# Editing a nanobody against a PqqD family protein

Target, a PqqD family protein from a Clostridiales bacterium: MKIKKGFVLRKVGGENIVVPVGEMSKSFHGMIKLNETGGFLWNFFLKEQSEEEAVAALLGEYEVSREEAERDVERFAEILRSNAFAE

Starting nanobody, numbered sequentially along its chain: DVQLVESGGGLVQPGGSLRLSCAASGRISSSDPMGWFRQAPGKAREFVVAIDGDGRIYDAVSLEGRFTISRDNAKNTVYLQINSLRPEDTAVYYCASLRASPHFAIMSAGNVEYWGQGTLVTVSS

Predicted structure:
């Protein structure tokens, strides 16, 4: 899974905001804000990565159970796919 | 099955106000974000305002705070108060239920699980 080109992540006032750029700015008419772990996973998927690799990354960075990390990554990935943010 | 039913649309004069309601039926959790989108003739459907399960409000910066959302969880209803109406606010307004996520606040049409049928708001003298 890899996030499409056309998005940039910015920190504004302590929040992670994803901004569409280029052609994406013409097709995306909404708002994306990410919490800290959401920003972490977003940056992780800027390169081609598996969901299993993302789970391992969360476990290494945060105090979460494997079950929580698996659920978080699964939901994060589904949101990327359903919004067509991933390749 | 979830159904969202908007009401309260109509004809209003510039500078006026209007209150829209969206009644939800079926299983919508109070933790799911709900909001409003609109589509003017010939334009893409655009985000207006939403409220998440924690009560945080997300509004489009371009609307200058003229749109206020509130939620009554006991009635499974969200309301949209539209103030200082302008002709460019003429659109079909859609109630929407969005996918909740601990990581994202995505207020976009692509994150909508359930759409209402829409209610027309026309602003003209």
């Amino acid at each position: 899974m890899k996030i499409k080109k056309g998005f940039v992540l910015r920190k504004v006032g302590g929040e992670n905001i994803v901004v569409p750029v280029g052609e994406m700015s013409k097709s995306f008419h909404g708002m994306i804000k990410l919490n800290e772990t959401g920003g972490f996973l977003w940056n992780f998927f800027l390169k081609e990565q598996s969901e299993e690799e993302a789970v391992a990354a969360l476990l290494g960075e945060y105090e979460v159970s494997r079950e929580e990390a698996e659920r978080d990554v699964e939901r994060f990935a589904e949101i990327l796919r359903s919004n067509a943010f991933a390749e | 099955d979830v159904q969202l039913v908007e009401s309260g649309g109509g004809l209003v004069q510039p500078g006026g106000s209007l209150r829209l309601s969206c009644a939800a039926s079926g299983r919508i959790s109070s933790s799911d974000p709900m909001g409003w989108f609109r589509q003017a003739p010939g334009k893409a459907r655009e985000f207006v305002v939403a409220i998440d399960g924690d009560g945080r409000i997300y509004d489009a910066v371009s609307l200058e705070g003229r749109f206020t959302i509130s939620r009554d969880n006991a009635k499974n209803t969200v309301y949209l108060q539209i103030n200082s109406l302008r002709p460019e606010d003429t659109a079909v307004y859609y109630c929407a239920s969005l996918r909740a996520s601990p990581h994202f606040a995505i207020m976009s049409a692509g994150n909508v699980e359930y759409w209402g049928q829409g209610t027309l708001v026309t602003v003209s003298s």

All structures and binding effects here are computed rather than measured, and they may be mistaken.

## CDR3 and the target's helices

Do Tyr58→Phe, Arg99→Lys, His103→Arg and Gly110→Tyr improve binding to the target?

Result: No, predicted binding worsens, so the starting design remains the template for further edits. The binder's His103 hydrogen-bonds to target Asn35 and Thr37 and nestles against Gly38, Asp72 and Phe76. Arginine may be too long there, but the variant cannot be placed reliably, and no single edit can be blamed.

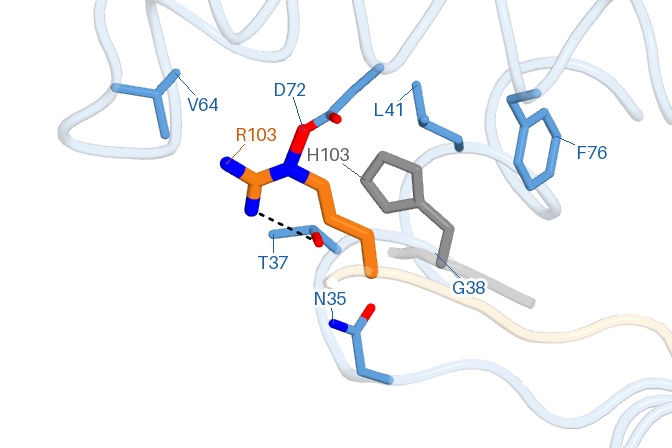
His103→Arg near target Asn35, Thr37, Asp72 and Phe76, with the old side chain gray, the new one orange and target residues blue. Only one of the repeated predictions is pictured each time, with dashes for its possible hydrogen bonds; the discussion ignores those that don't recur across predictions.

Are Asp59→Glu, Ser108→Arg and Gly110→Arg worth making?

Result: Probably not; binding is predicted to fall, and the template stays. The binder's Ser108 lies against target Phe28 and hydrogen-bonds to Asn83, which Gly110 also skims. Long, charged arginines could crowd this corner, though the modelled complex is too uncertain to show it.

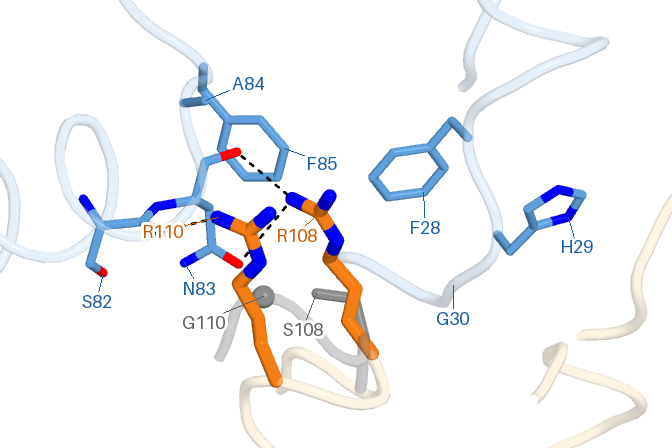
Ser108→Arg and Gly110→Arg near target Phe28, Ser82 and Asn83.

What consequence does Ser108→Gly have on its own?

Result: Predicted binding becomes weaker, and the edit is dropped. Glycine lacks the side chain with which serine meets target Phe28 and Asn83, and it may loosen the loop. With no dependable placement for this variant, either explanation is tentative.

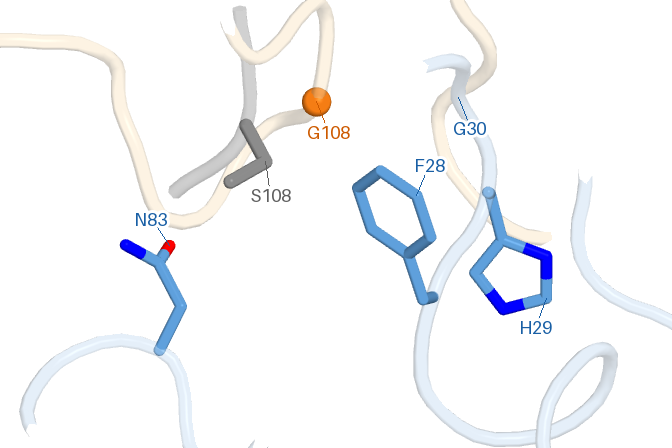
Ser108→Gly near target Phe28 and Asn83.

Briefly, what does Phe104→Ile do to binding?

Result: It greatly improves predicted binding, and this variant becomes the template. Phenylalanine sits among target Leu34, Trp42, Phe76, Ile79 and Leu80. Isoleucine keeps Leu34, Trp42 and Phe76, gives up Ile79 and Leu80, and adds Ile32. The smaller, branched side chain probably fits this hydrophobic pocket between strand and helices more comfortably. Nearby, the binder's Asn111 gains a hydrogen bond to target Asn83 as Ser108 loses its own, and His103 trades its bond with target Thr37 for simple contact.

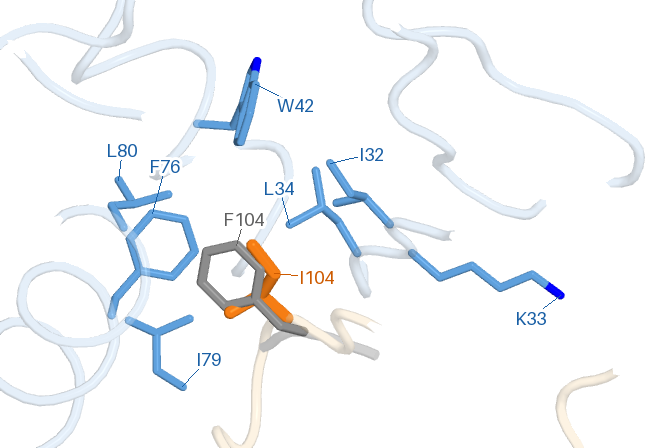
Phe104→Ile among target Ile32, Leu34, Trp42 and Phe76.

## Along the target's strands

Do Pro33→Phe, Ser101→Tyr, Ala105→Val and Met107→Phe reduce binding?

Result: No, predicted binding increases, and all four enter the template. Binder positions 105 and 107 keep their backbone hydrogen bonds to target Lys33 and Met31, pairing with that strand as in a β-sheet. Now Val105, Phe107 and CDR1's Phe33 also rest against Lys33, and Phe107 against Met31. Tyr101 meets target Ile79, as serine did, while framework Ala44 and Phe47 reach target His29. Covering methionine and the nonpolar stem of lysine plausibly helps, but the credit belongs to the set.

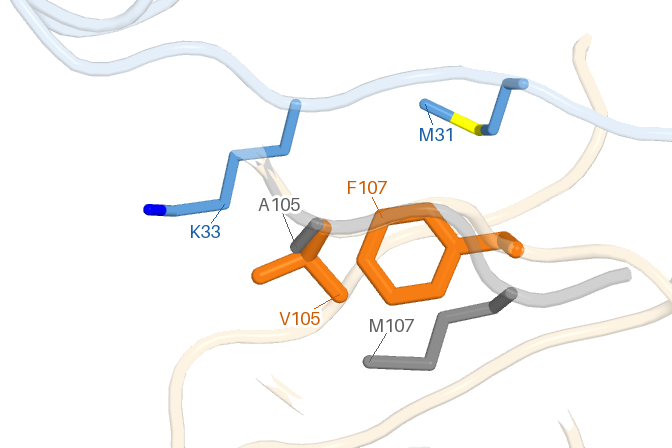
Met107→Phe and Ala105→Val beside target Met31 and Lys33.

Can you tell me whether Tyr58→Leu, Ile104→Met, Val105→Trp and Phe107→Tyr affect binding?

Result: They don't appear to; the prediction is about level, and the template stands. Met104 reaches the same pocket residues as isoleucine. Leu58, in CDR2, exchanges tyrosine's contacts with target Glu15, Ile17 and Lys33 for Met31. Meanwhile Trp105 extends to target Asn35, Tyr107 hydrogen-bonds to Lys33, and the binder's Asp52 forms a salt bridge with that lysine. Gains and losses may cancel.

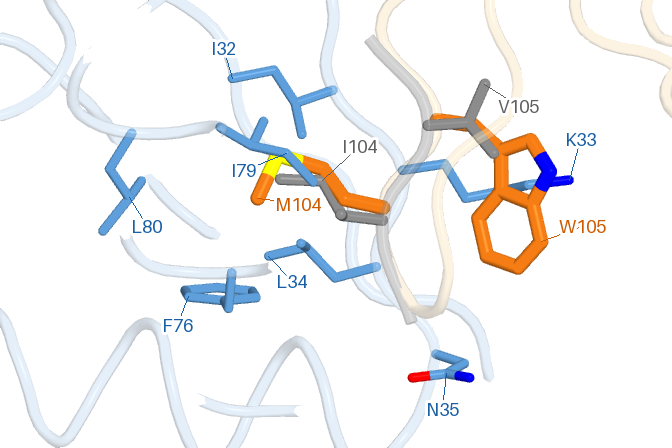
Ile104→Met and Val105→Trp near target Ile32, Lys33, Leu34 and Asn35.

Do Phe33→Pro, Tyr58→Phe, Tyr101→Asn and Val105→Asp improve binding?

Result: No, they make predicted binding worse and are discarded. Pro33 loses touch with target Lys33, and Phe58 lacks the hydroxyl that bonded to target Glu15. Asn101 still meets target Ile79. The binder's Asp105 and Asp52 both form salt bridges with Lys33, but exposed charge pairs compete with water and may not repay the lost contacts.

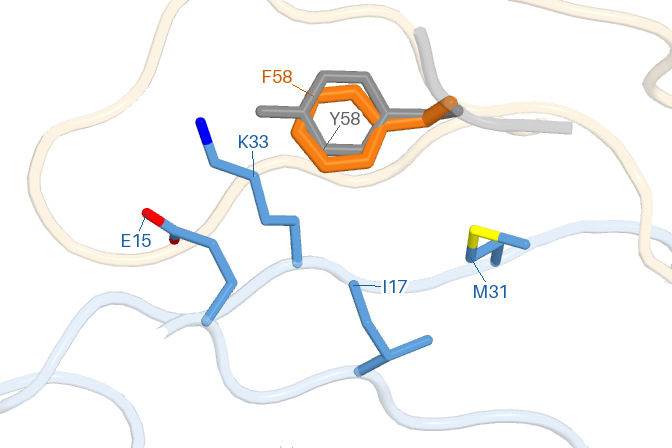
Tyr58→Phe near target Glu15, Ile17 and Lys33.

## The pocket and its rim

Is it worth trying Tyr58→Trp, Ile104→Phe, Phe107→Val and Ser108→Leu?

Result: Probably not; a steep fall in binding is predicted, and the template is kept. The binder shifts position. Phe104 moves away from target Ile32 and Leu34 toward Thr37, Asp72 and Arg75, and Val107 loses the backbone bond to Met31. Trp58 slides toward target Asn35, while Leu108 meets Ile32 and Phe85. Together, the edits seem to disrupt the strand pairing.

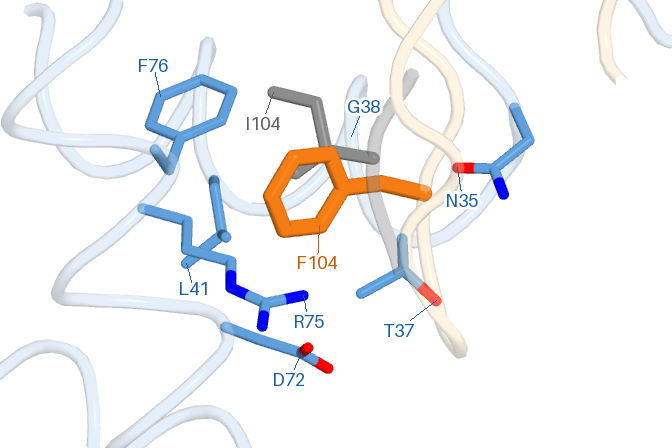
Ile104→Phe near target Thr37, Asp72, Arg75 and Phe76, with the old binder laid onto the new pose.

What consequence do Tyr101→Lys, His103→Met and Phe107→Tyr have?

Result: Binding is predicted to weaken, so none is retained. Met103 keeps the backbone bond to target Asn35 but cannot reproduce histidine's side-chain hydrogen bonds to Asn35 and Asp72. Lys101 leaves target Ile79, and Tyr107 no longer rests against Lys33. The polar rim of the pocket may suit histidine better, although this variant does not isolate that effect.

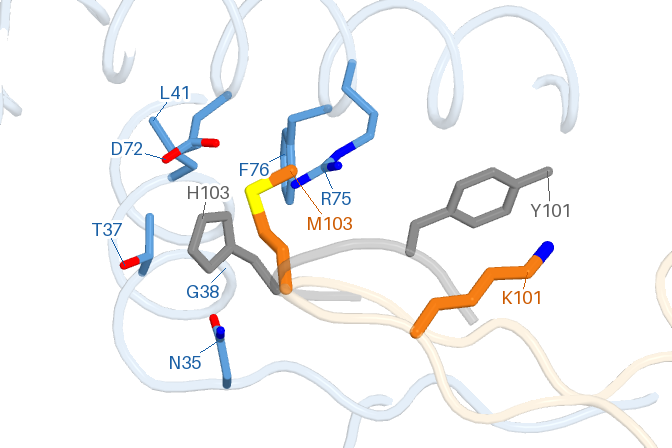
His103→Met and Tyr101→Lys near target Asn35, Asp72, Arg75 and Phe76.

In short, how do Phe33→Tyr, Tyr58→Pro, Ile104→Lys and Ile106→Met bear on binding?

Result: They severely impair predicted binding, and the template is unchanged. No trustworthy arrangement emerges, so the reasons are conjecture. Lys104 would bury a charge in the hydrophobic pocket, and Pro58 could distort CDR2. Met106 also replaces an isoleucine seated against target Phe28, Ile79, Asn83 and Phe85.

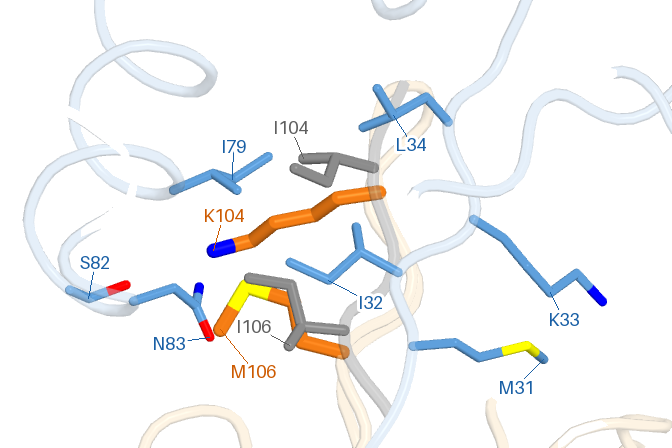
Ile106→Met and Ile104→Lys near target Ile32, Leu34, Ile79 and Asn83.

## CDR2 and CDR3 around the target's Lys33

Do Asp52→Ser, Val105→Thr and Ser108→Gly reduce binding?

Result: No, they increase it in the prediction, and this variant is the new template. Thr105 keeps the backbone bond to target Lys33 but loses valine's side-chain contact. Position 52 has no lasting contact before or after, and Gly108 only grazes target Phe28. The binder's Asn111 bonds to target Asn83 again, but the contacts explain little of the gain. Ser108→Gly was unfavorable alone in the starting design, so its effect may depend on context, or its companions may outweigh it.

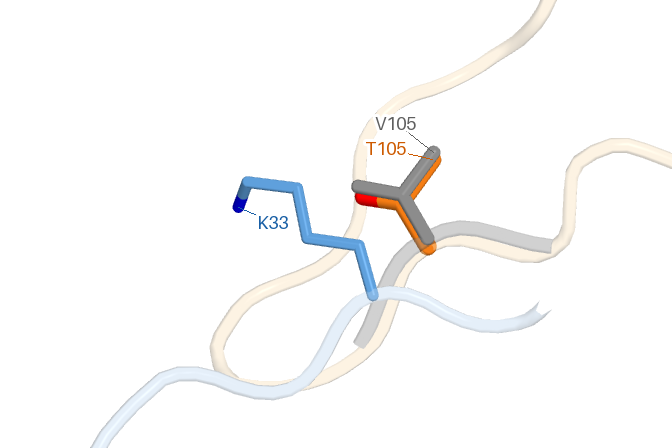
Val105→Thr beside target Lys33.

Can you say whether Arg56→Asn, Tyr58→His, Pro102→Asp and Thr105→Tyr affect binding?

Result: They seem to: predicted binding weakens sharply, and they are set aside. Asn56 gives up arginine's salt bridge with target Glu15. His58 hydrogen-bonds to target Lys33 but loses Glu15 and Ile17. Where proline leaned on target Arg75, Asp102 brings a negative charge close to Asp72. Tyr105 adds contact with Lys33, apparently too little to offset the likely repulsion and the loss of Glu15.

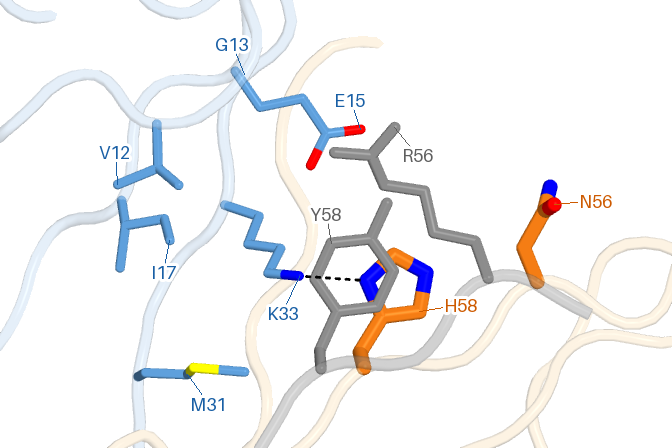
Tyr58→His and Arg56→Asn near target Glu15, Ile17 and Lys33.

Do Tyr101→Gln, Pro102→Ile and Phe107→Leu improve binding?

Result: No, the predicted effect is roughly neutral, and the template holds. Gln101 keeps target Ile79 but loses Arg75, which Ile102 only brushes. Leu107 retains its backbone bond and contact with target Met31 while releasing Lys33. These particular side-chain contacts may be dispensable while the strand pairing survives.

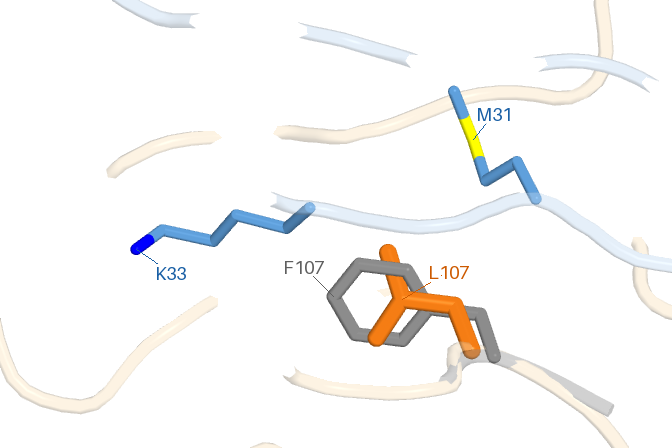
Phe107→Leu beside target Met31 and Lys33.

## The edges of the site

What about Gly108→Asp: is it worth it?

Result: Probably not; binding is expected to drop, so glycine stays. Aspartate touches target Phe28 more fully than glycine does, but an aromatic ring offers its charge no partner. The cost of shedding water may exceed the value of the contact.

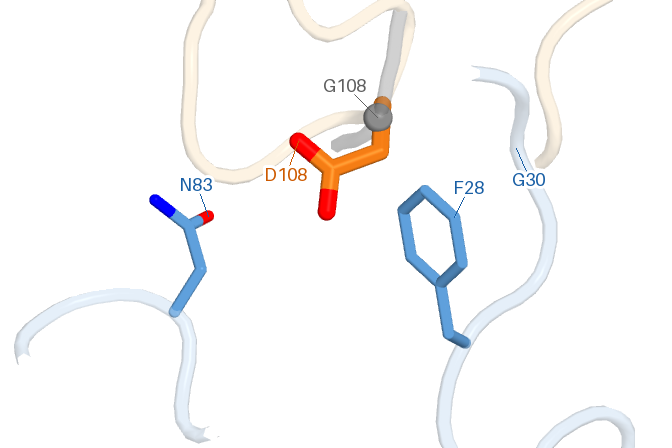
Gly108→Asp near target Phe28, Gly30 and Asn83.

What consequence does Gly53→Arg have for binding?

Result: Essentially none is predicted, and the edit is not adopted. Neither residue at this CDR2 position makes sustained contact with the target, which probably explains why so large a change matters so little.

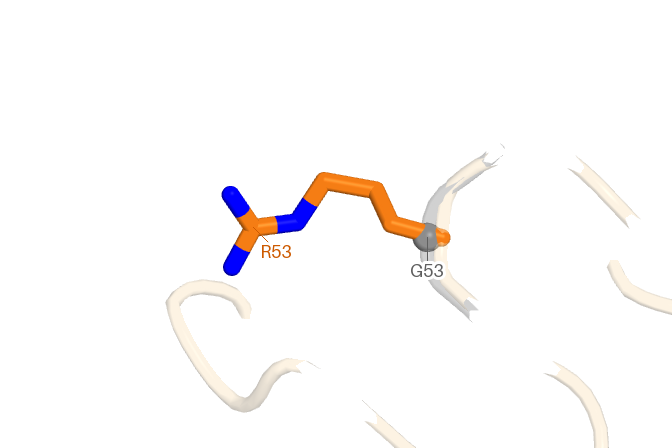
Gly53→Arg, with no target residue close enough to be drawn.

Briefly, what do Tyr58→Arg, Phe107→Trp and Gly108→His do to binding?

Result: They impair predicted binding badly and are not carried forward. The variant's position on the target is uncertain. Arg58 would put a positive charge near target Lys33, where tyrosine bonded to Glu15, while Trp107 and His108 add bulk beside target Met31 and Phe28. Any of these could contribute.

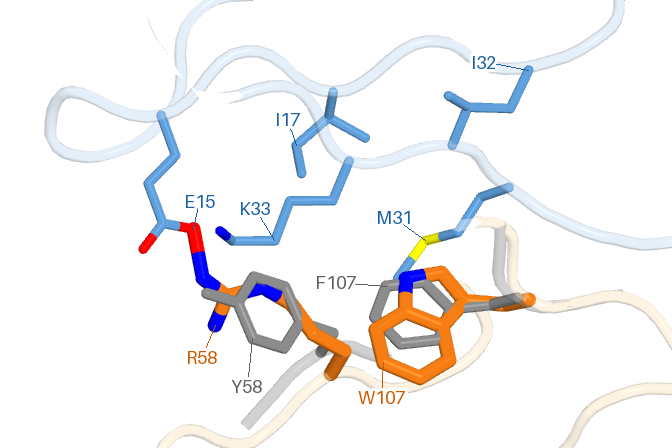
Phe107→Trp and Tyr58→Arg near target Glu15, Ile17, Met31 and Lys33.

## The CDR3 core and its neighbors

Do Arg56→Ile, Pro102→Phe, Ile104→Asn and Asn111→Gly reduce binding?

Result: Yes, a large reduction is predicted, and the template stays. Asn104 hydrogen-bonds to the backbone of target Asn35 and still touches Leu34, but abandons Ile32, Phe76 and Ile79. Ile56 loses the salt bridge to target Glu15, and Gly111 the bond to Asn83, while Phe102 keeps contact with Arg75. A poorly filled pocket and lost polar links probably add up.

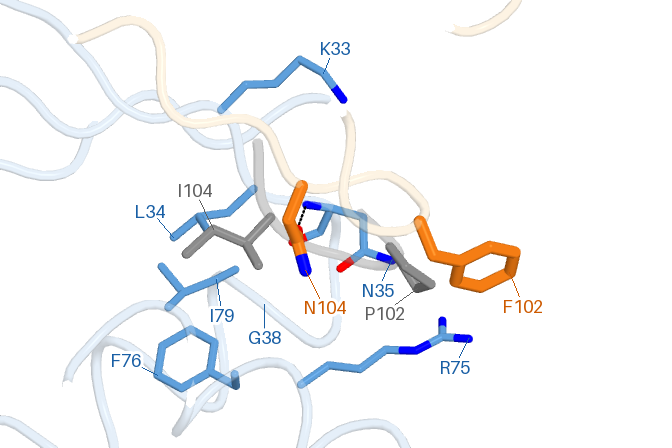
Ile104→Asn and Pro102→Phe near target Leu34, Asn35, Arg75 and Phe76.

Can you tell me whether Phe107→Trp alone affects binding?

Result: It seems to: predicted binding weakens, so phenylalanine remains. Tryptophan keeps the same backbone bond to target Met31 and the same contacts with Met31 and Lys33, though the binder's Tyr101 loses target Arg75. The larger ring may nudge the loop, but the contacts give no clear explanation.

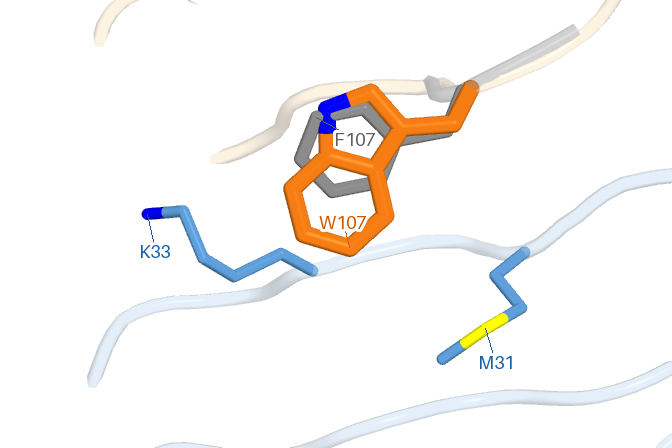
Phe107→Trp beside target Met31 and Lys33.

## What this target wants from a binder

The best design, predicted to bind far better than the start, carries Pro33→Phe, Asp52→Ser, Ser101→Tyr, Phe104→Ile, Ala105→Thr, Met107→Phe and Ser108→Gly.

Its sequence: DVQLVESGGGLVQPGGSLRLSCAASGRISSSDFMGWFRQAPGKAREFVVAISGDGRIYDAVSLEGRFTISRDNAKNTVYLQINSLRPEDTAVYYCASLRAYPHITIFGAGNVEYWGQGTLVTVSS

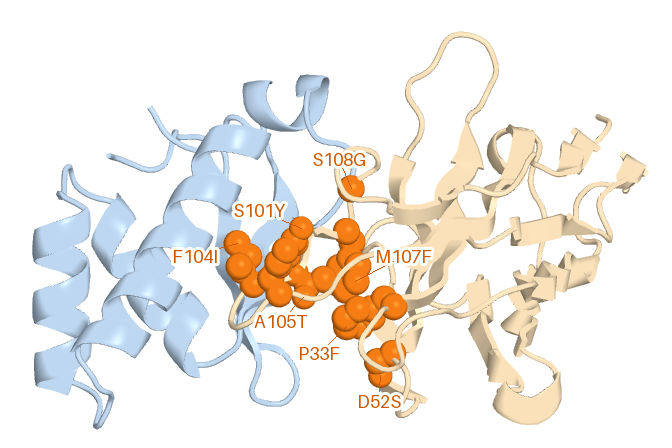
The whole final complex, with the target pale blue, the binder pale orange and side chains that differ from the start as orange spheres.

The predictions favor a CDR3 whose backbone pairs with target Met31, Lys33 and Asn35 through binder positions 107, 105 and 103. The clearest side-chain preference is at 104, where isoleucine outperforms phenylalanine in the pocket of target Ile32, Leu34, Phe76 and Ile79. Methionine may be tolerated there, and Ile106 covers the adjoining hydrophobic surface.

Around that core, the favored design has His103 bonding to target Asn35 and Asp72, Phe107 and Phe33 against Lys33, Arg56 and Tyr58 holding Glu15, and Asn111 bonding to Asn83. Support for most of these comes from combined edits, so it is less certain.

The predictions argue against tryptophan at 107 and aspartate at 108, each tested alone. More tentatively, they discourage polar or charged residues at 104, negative charge at 102 near target Asp72, bulk at 108, and giving up the links to Glu15.